# Nanobody variants against Pedobacter deoxyuridine 5'-triphosphate nucleotidohydrolase

Target sequence: MKINISNSFLGLMLMLAVASCKTRKQTVKVPVNADSTATMVNKKSENLELLKSKDVGFNTLSLKGKARLEFNGKEDNASINLRMKKDEVIWLSITGFAGIEGARVRITPDSIQVLNRLQGVYLNKPFSYIYNYGSRQLNFKTLQSILLGNTISDFMSAGSDLELEAGNWVLSGKRGDLGYRLLFNTLLKTEVNNLSDLKSGQALKVTYGDYQQIDATLYPTTVAISTMSGTKKVAIDLDFSKIERNLPLDFPFNVPKKYEVLN

Starting nanobody, numbered sequentially along the chain: DVQLVESGGGLVQPGGSLRLSCAASESISSRGYAAWYRQGPGEQRELVAVILADGSTGYADSVKGRFTISRDNAKNMVYLLMSNLRPEDTAVYYCNRGGGGPWGQGTQVTVSS

Backbone model:
């Protein structure tokens, strides 16, 4: 088995901010009288708030597990340690054979840092670097929510369509050039998140499963991420075996002096 | 492509030591990782040790504490010092550099009383 977590993972973390798929128009609304319209809007607002109420809340979060990474048909397996401090930092350590860290990623609202230990390369860019590859609607808070299967607050508004399809809630709409369609399961947790960038044509699909209760909150322990940009296909399958909330965490990021800096 | 040549194998008694060497036929970037693999009779090739460009090392549980990987970037060499050898360490040992270059012929290590 080759240890090659380098450029594939760098591209993947950047590509999580972009999507490629044509947004479809949603269903035709049935005309109703004014009283029925006001009642439906109030019920829609209550249903949106109910969905948001199921979000994972945290100050800090540590998720440990395994990842299967596939880039253009080439598969790699790794251990993953994902750490988050709400609205401040997303930190990721990717470990291959024998506990050797192959890559480390640190994302803040202002910056993206990637340390590729397998190739001895360091990337340090402002967070806005992601916007060069996709939608400005995929900010730090959105990325945070996508990793946890949480609702995305910008999509939880009256302007989105919220419909029942075969007994499951579906939220859809667009914000600027970003189209979205989210399917919720019977526990009111996100099952599928489809994001598309209408301008670039990029798509992101995230499937969440194996929800487990920790404290009073349901956490997805499986997260399958797939994206396509042009002819490149990237897939990540995450399987978290340990989730710890609100414990003290560090987010260390030290760059060895011999690394080539990519600007 | 860069050709890798392993050497230093041989016959040794249990508890003995060997030092394996890996030389590249051409100079290659020292920023990539280097690794030693082994393949026992009827077994699949397994990773036993890795060293990163920054000097960080990792080992399979079966060899941890007994094997030491090192590199000399000036000489473009990678080494595996094997101590306290056991019969189950018997295998052909291969080195690999930079994430998937071609395999060499390997060097045989036989641990037998």
């Amino acid at each position: 088995m080759k240890i090659n977590i380098s450029n594939s993972f760098l591209g993947l973390m950047l590509m999580l901010a972009v999507a490629s798929c044509k947004t479809r128009k949603q269903t035709v609304k049935v005309p109703v009288n004014a009283d029925s319209t006001a009642t439906m809007v109030n019920k829609k607002s209550e249903n949106l708030e109910l969905l948001k109420s199921k979000d994972v809340g945290f100050n800090t979060l540590s998720l440990k597990g395994k990842a299967r990474l596939e880039f253009n048909g080439k598969e790699d397996n790794a251990s993953i340690n994902l750490r988050m401090k709400k609205d401040e930092v997303i930190w990721l350590s990717i470990t291959g054979f024998a506990g050797i860290e192959g890559a480390r990623v640190r994302i803040t609202p202002d910056s993206i840092q990637v340390l590729n230990r397998l190739q001895g390369v360091y990337l340090n860019k402002p967070f806005s670097y992601i916007y060069n590859y996709g939608s400005r609607q995929l900010n730090f808070k959105t990325l945070q929510s996508i990793l946890l299967g949480n609702t995305i607050s910008d999509f939880m508004s009256a302007g989105s369509d919220l419909e029942l399809e075969a007994g499951n809630w579906v939220l859809s709409g667009k914000r600027g050039d970003l189209g979205y369609r989210l399917l919720f399961n019977t526990l009111l947790k996100t099952e599928v998140n489809n994001l598309s960038d209408l301008k670039s044509g990029q798509a992101l699909k995230v499937t969440y499963g194996d929800y487990q209760q920790i404290d009073a909150t349901l956490y997805p322990t499986t997260v399958a991420i797939s994206t396509m940009s042009g002819t490149k296909k990237v897939a990540i399958d995450l399987d978290f075996s340990k989730i710890e909330r609100n414990l003290p965490l560090d987010f260390p990021f030290n760059v060895p002096k011999k690394y080539e800096v990519l600007n | 492509d860069v050709q890798l040549v392993e050497s230093g194998g041989g016959l040794v008694q249990p508890g003995g030591s060997l030092r394996l060497s890996c030389a590249a036929s051409e100079s290659i970037s020292s920023r990539g990782y280097a690794a030693w693999y082994r393949q026992g009779p009827g077994e699949q090739r397994e990773l036993v040790a890795v060293i990163l460009a920054d000097g960080s090392t990792g080992y399979a549980d079966s060899v941890k504490g007994r094997f030491t990987i090192s590199r000399d970037n000036a000489k473009n060499m990678v080494y595996l010092l094997m101590s306290n050898l056991r019969p189950e360490d018997t295998a052909v040992y291969y080195c690999n550099r930079g994430g998937g270059g071609p395999w060499g012929q390997g060097t045989q290590v036989t641990v037998s009383s």

All structures here were generated by a model, and the effects on binding were computed from them rather than measured.

## 1. S56K

S56, in the nanobody's CDR2, only grazed the target's I100. Lysine here was computed to be favorable, and the variant became the parent. The contacts did not explain the gain: K56 sat near the like charge of the target's R117, and nanobody D54 lost its packing against target P256.

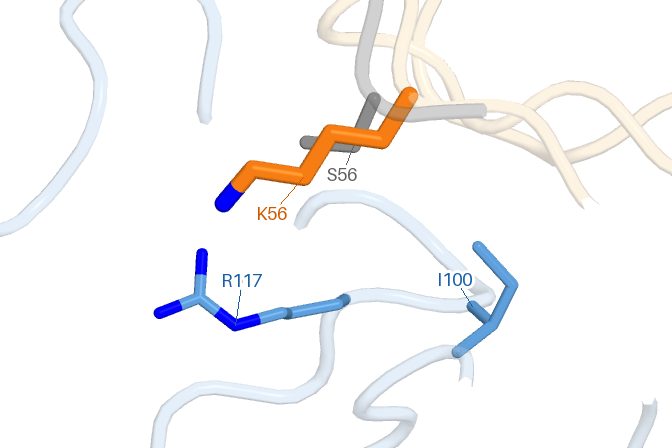
S56K beside target I100 and R117, with the old side chain in gray, the new one in orange and target residues in blue. Throughout, dashed lines are the polar contacts of just the one model drawn; only those that persist from model to model count as bonds in the text.

## 2. Y33P

Y33, in CDR1, lay against the target's I3 and L118 and hydrogen-bonded to the backbone of each. With proline, computed binding went down sharply, and the parent was kept. The complex could not be modelled reliably. Proline lacks an amide hydrogen and restricts the main chain, which may have disrupted the backbone pairing with L118.

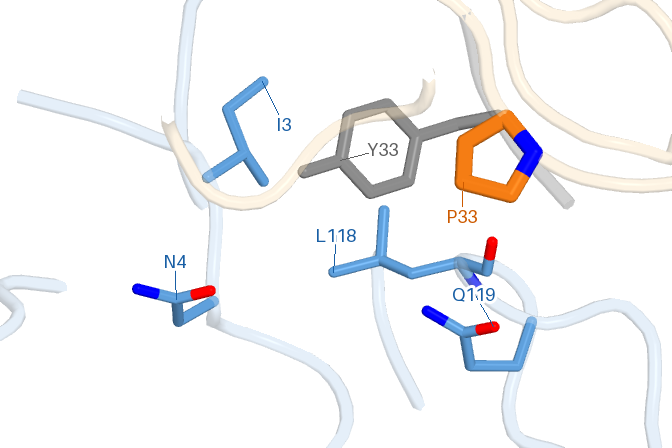
Y33P laid onto the parent's pose, with target I3, N4, L118 and Q119.

## 3. T57L

CDR2 residue T57 made only slight contact with target I100. Leucine was predicted to be very harmful and was dropped. No dependable binding mode emerged. So small an original contact did not account for this, though threonine's branched shape may have supported the local backbone.

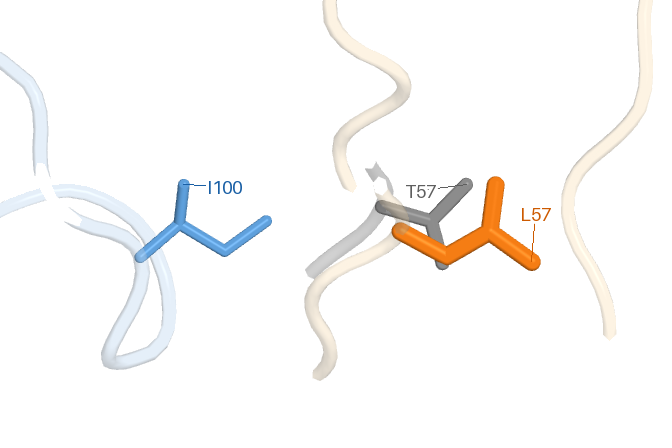
T57L near target I100.

## 4. G100N

The nanobody's G100, in CDR3, brushed the target's K2. The modelled interaction got stronger with asparagine, so G100N joined S56K in the parent. N100 still hardly reached K2, but nearby nanobody G98 gained a backbone hydrogen bond to target Q119. The benefit was probably indirect, with asparagine steadying a glycine-rich loop.

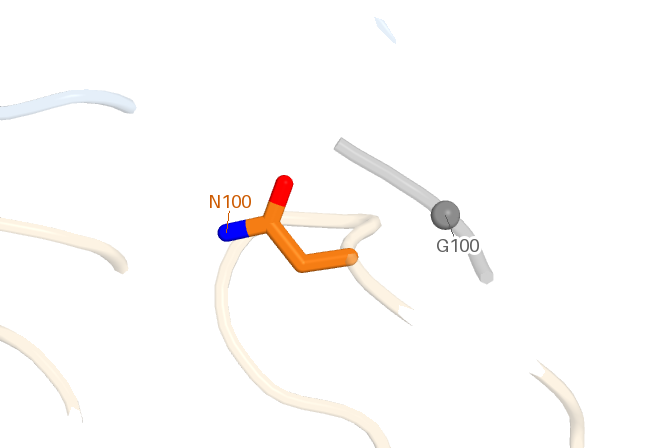
G100N, with the old binder laid onto the new pose and no target residue close enough to be drawn.

## 5. G58K

G58, in CDR2, lightly touched the target's F97, A98 and I100. Lysine was computed to be strongly unfavorable, leaving the parent unchanged. The variant had no trustworthy placement on the target, perhaps because there was no room for a long side chain so close to this hydrophobic patch.

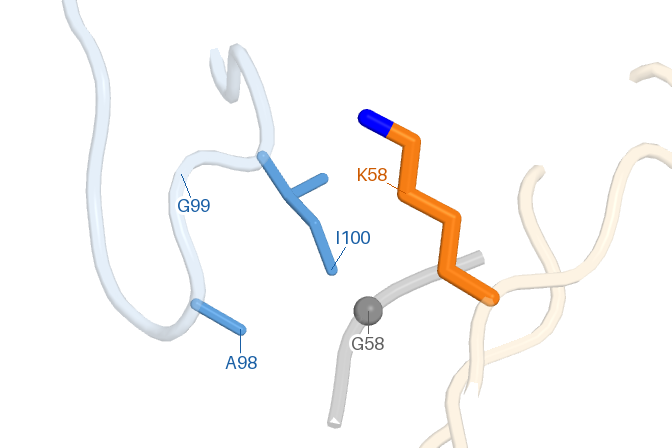
G58K with target A98, G99 and I100.

## 6. G32L

CDR1 residue G32 skimmed target L118 and Q119. Leucine was predicted to be harmless but no real help, and was not carried forward. L32 rested against Q119, and nanobody R31 gained a hydrogen bond to that residue's backbone. Meanwhile, nanobody D54 lost its salt bridge to target R117, and K56 lost packing it had by then made with target I100. These changes may have cancelled out.

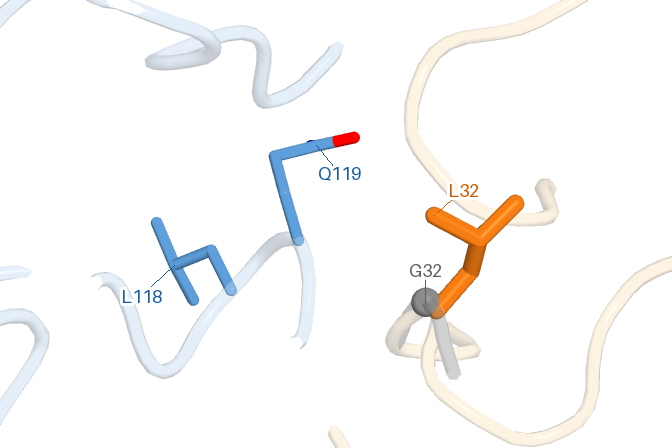
G32L beside target L118 and Q119.

## 7. Y33S

The parent's Y33 still contacted and hydrogen-bonded to both I3 and L118 of the target. Serine was expected to hurt binding, so tyrosine stayed. S33 kept the packing and backbone pairing with L118 and added a hydrogen bond to its backbone, but no longer reached I3. Nanobody N100 picked up target N4, while Y37, D54 and W103 lost interactions with target I3, R117 and K2, respectively. The small polar side chain apparently could not replace the ring's surface.

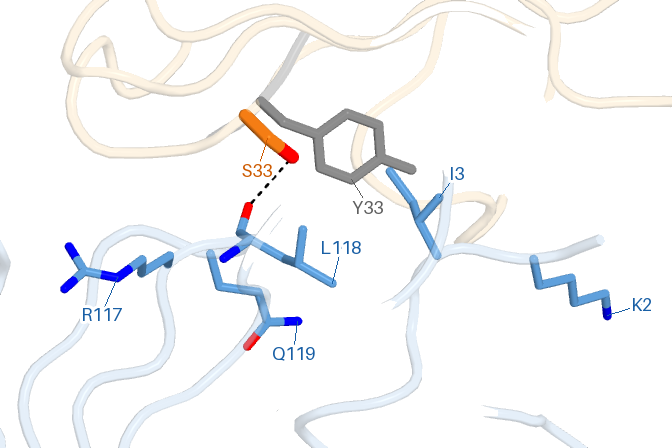
Y33S among target K2, I3, R117, L118 and Q119.

## 8. V50L

V50, in CDR2, sat against the target's I3 and F97. Computed binding went up with leucine, giving the new parent S56K/G100N/V50L. L50 contacted F97 and I100, suggesting that a slightly longer aliphatic chain fitted this hydrophobic patch better. The gain came even though nanobody Y33 and Y37 lost interactions with target I3, and the salt bridge from nanobody D54 to target R117 disappeared.

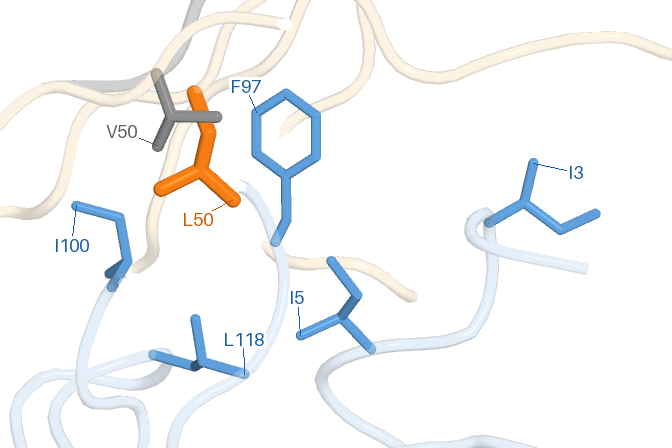
V50L with target I3, I5, F97, I100 and L118.

## 9. G58L

Nanobody G58 remained in glancing contact with target F97, A98 and I100. The modelled interaction became much weaker with leucine, and the mutation was discarded. As with lysine, the binding mode was uncertain. Since charged and hydrophobic replacements fared alike, the likely problem was space, or a backbone shape that needed glycine.

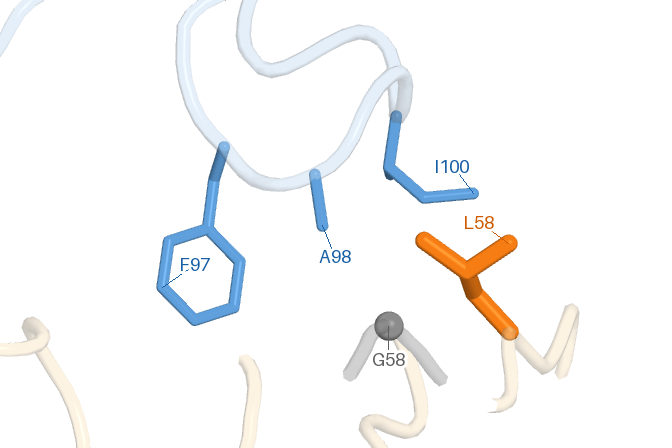
G58L facing target F97, A98 and I100.

## 10. A53V

A53, in CDR2, just reached the target's K258. Valine left computed binding essentially unchanged and was not adopted. V53 leaned against target Y259, but this extra hydrophobic contact seemed to contribute little.

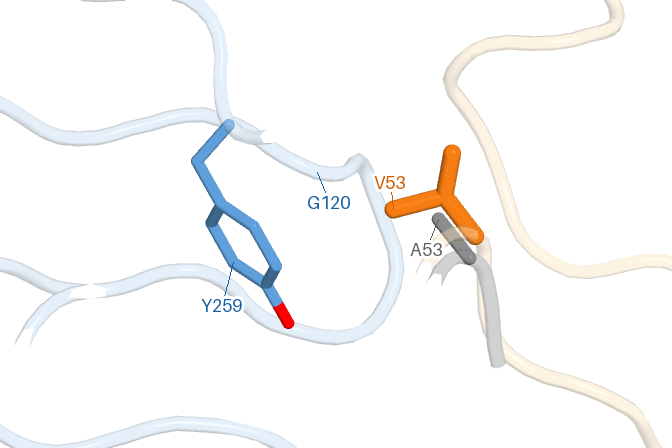
A53V near target G120 and Y259.

## 11. R31F

CDR1 residue R31 lay along target E260, formed a salt bridge with it, and made a backbone-to-backbone hydrogen bond with target G120. Phenylalanine was predicted to be harmful, and arginine was retained. The nanobody shifted, leaving F31 only grazing target L262. Nanobody A53 and D54 gained packing against target Y259, but Y33 lost its backbone bond to target L118, L52 came away from L118, and G98 lost its bond to target Q119. The charge pair had probably helped hold the surrounding contacts in register.

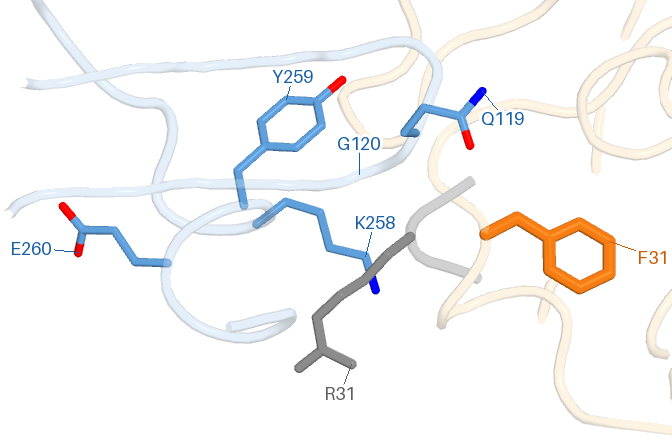
R31F with target Q119, G120, K258, Y259 and E260.

## 12. Y33G

In the current parent, Y33 pressed against target L118 and paired with its backbone. Glycine was expected to hurt binding severely and was set aside. The nanobody moved, and G33 scarcely met L118. Nanobody R31 lost its backbone bond to target G120 and its packing with E260, and G98 lost its bond to target Q119. Removing the side chain likely both left a gap and loosened the backbone.

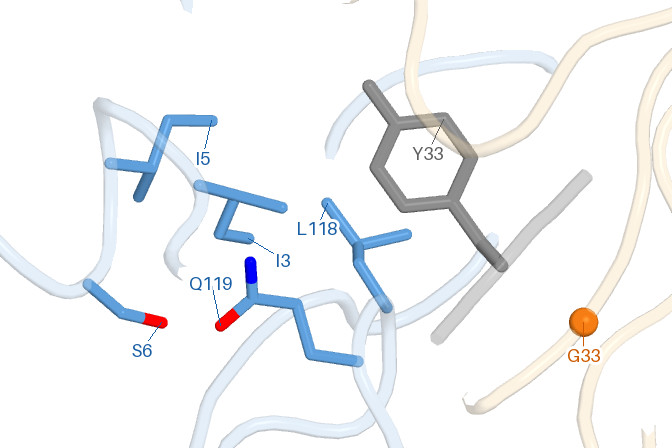
Y33G with target I3, I5, S6, L118 and Q119.

## 13. L50W

Nanobody L50 nestled against the target's F97 and I100. Tryptophan was computed to be highly unfavorable, so leucine remained. The model could not place this variant with confidence. A site that preferred leucine to valine probably lacked room for a rigid double ring.

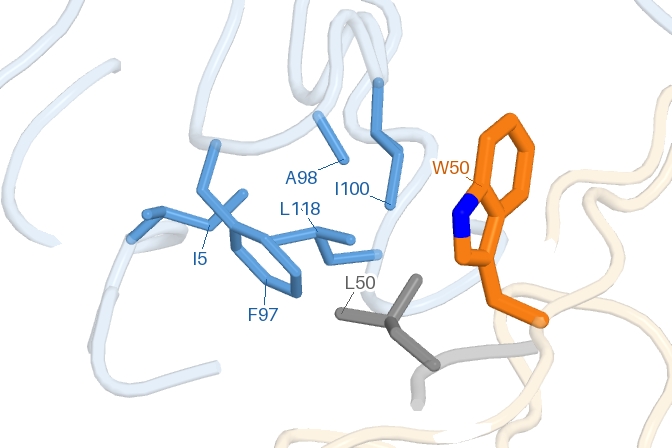
L50W among target I5, F97, A98, I100 and L118.

## 14. Y33W

Nanobody Y33 again provided packing and a backbone hydrogen bond to target L118. With tryptophan, computed binding fell steeply, and the parent stood. W33 kept both interactions, so the contacts did not explain the drop. Given the results with proline, serine and glycine, the site may have needed tyrosine's particular size and shape.

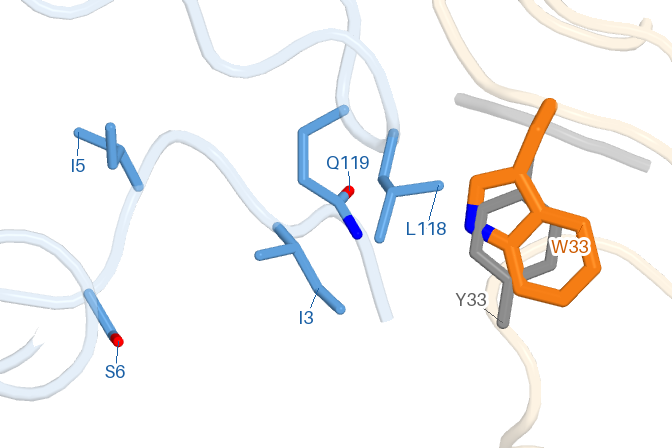
Y33W with target I3, I5, S6, L118 and Q119.

## Final design and what the target favored

The best design was S56K/G100N/V50L. Its interface was modelled with confidence, and it was predicted to bind far better than the starting nanobody.

Final sequence: DVQLVESGGGLVQPGGSLRLSCAASESISSRGYAAWYRQGPGEQRELVALILADGKTGYADSVKGRFTISRDNAKNMVYLLMSNLRPEDTAVYYCNRGGNGPWGQGTQVTVSS

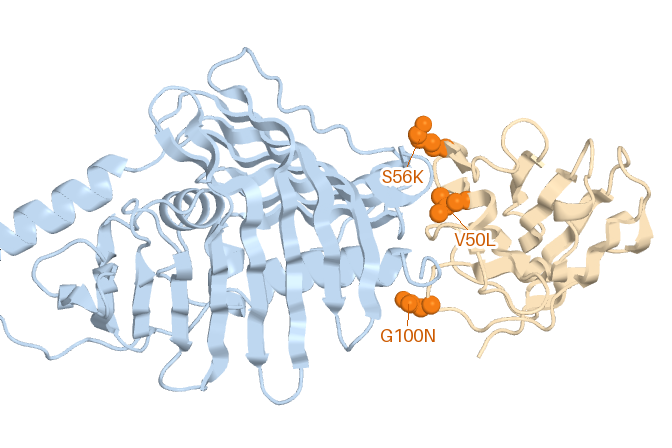
The final complex, with the target in pale blue, the nanobody in pale orange and the side chains that differ from the start as orange spheres.

The predictions favored close hydrophobic packing around the target's F97 and I100. Nanobody L47, L50 and A60 covered F97, while L50, L52 and K56 met I100. L52 also reached target R117 and L118, and framework Y37 touched target K2. Of these nanobody positions, only 50 and 56 were varied: 50 did best with a medium aliphatic chain, and 56 preferred lysine to serine for unclear reasons.

Backbone hydrogen bonds appeared to be the other anchor, linking nanobody Y33, G98 and R31 to target L118, Q119 and G120, respectively. The predictions favored tyrosine at 33, a positive side chain at 31 opposite target E260, and asparagine over glycine at nanobody position 100. Extra bulk at 32 or 53 brought no computed gain, and the salt bridge from nanobody D54 to target R117 appeared dispensable. The predictions argued against replacing the nanobody's Y33, adding a large side chain at its G58, or introducing leucine at 57, tryptophan at 50 or phenylalanine at 31.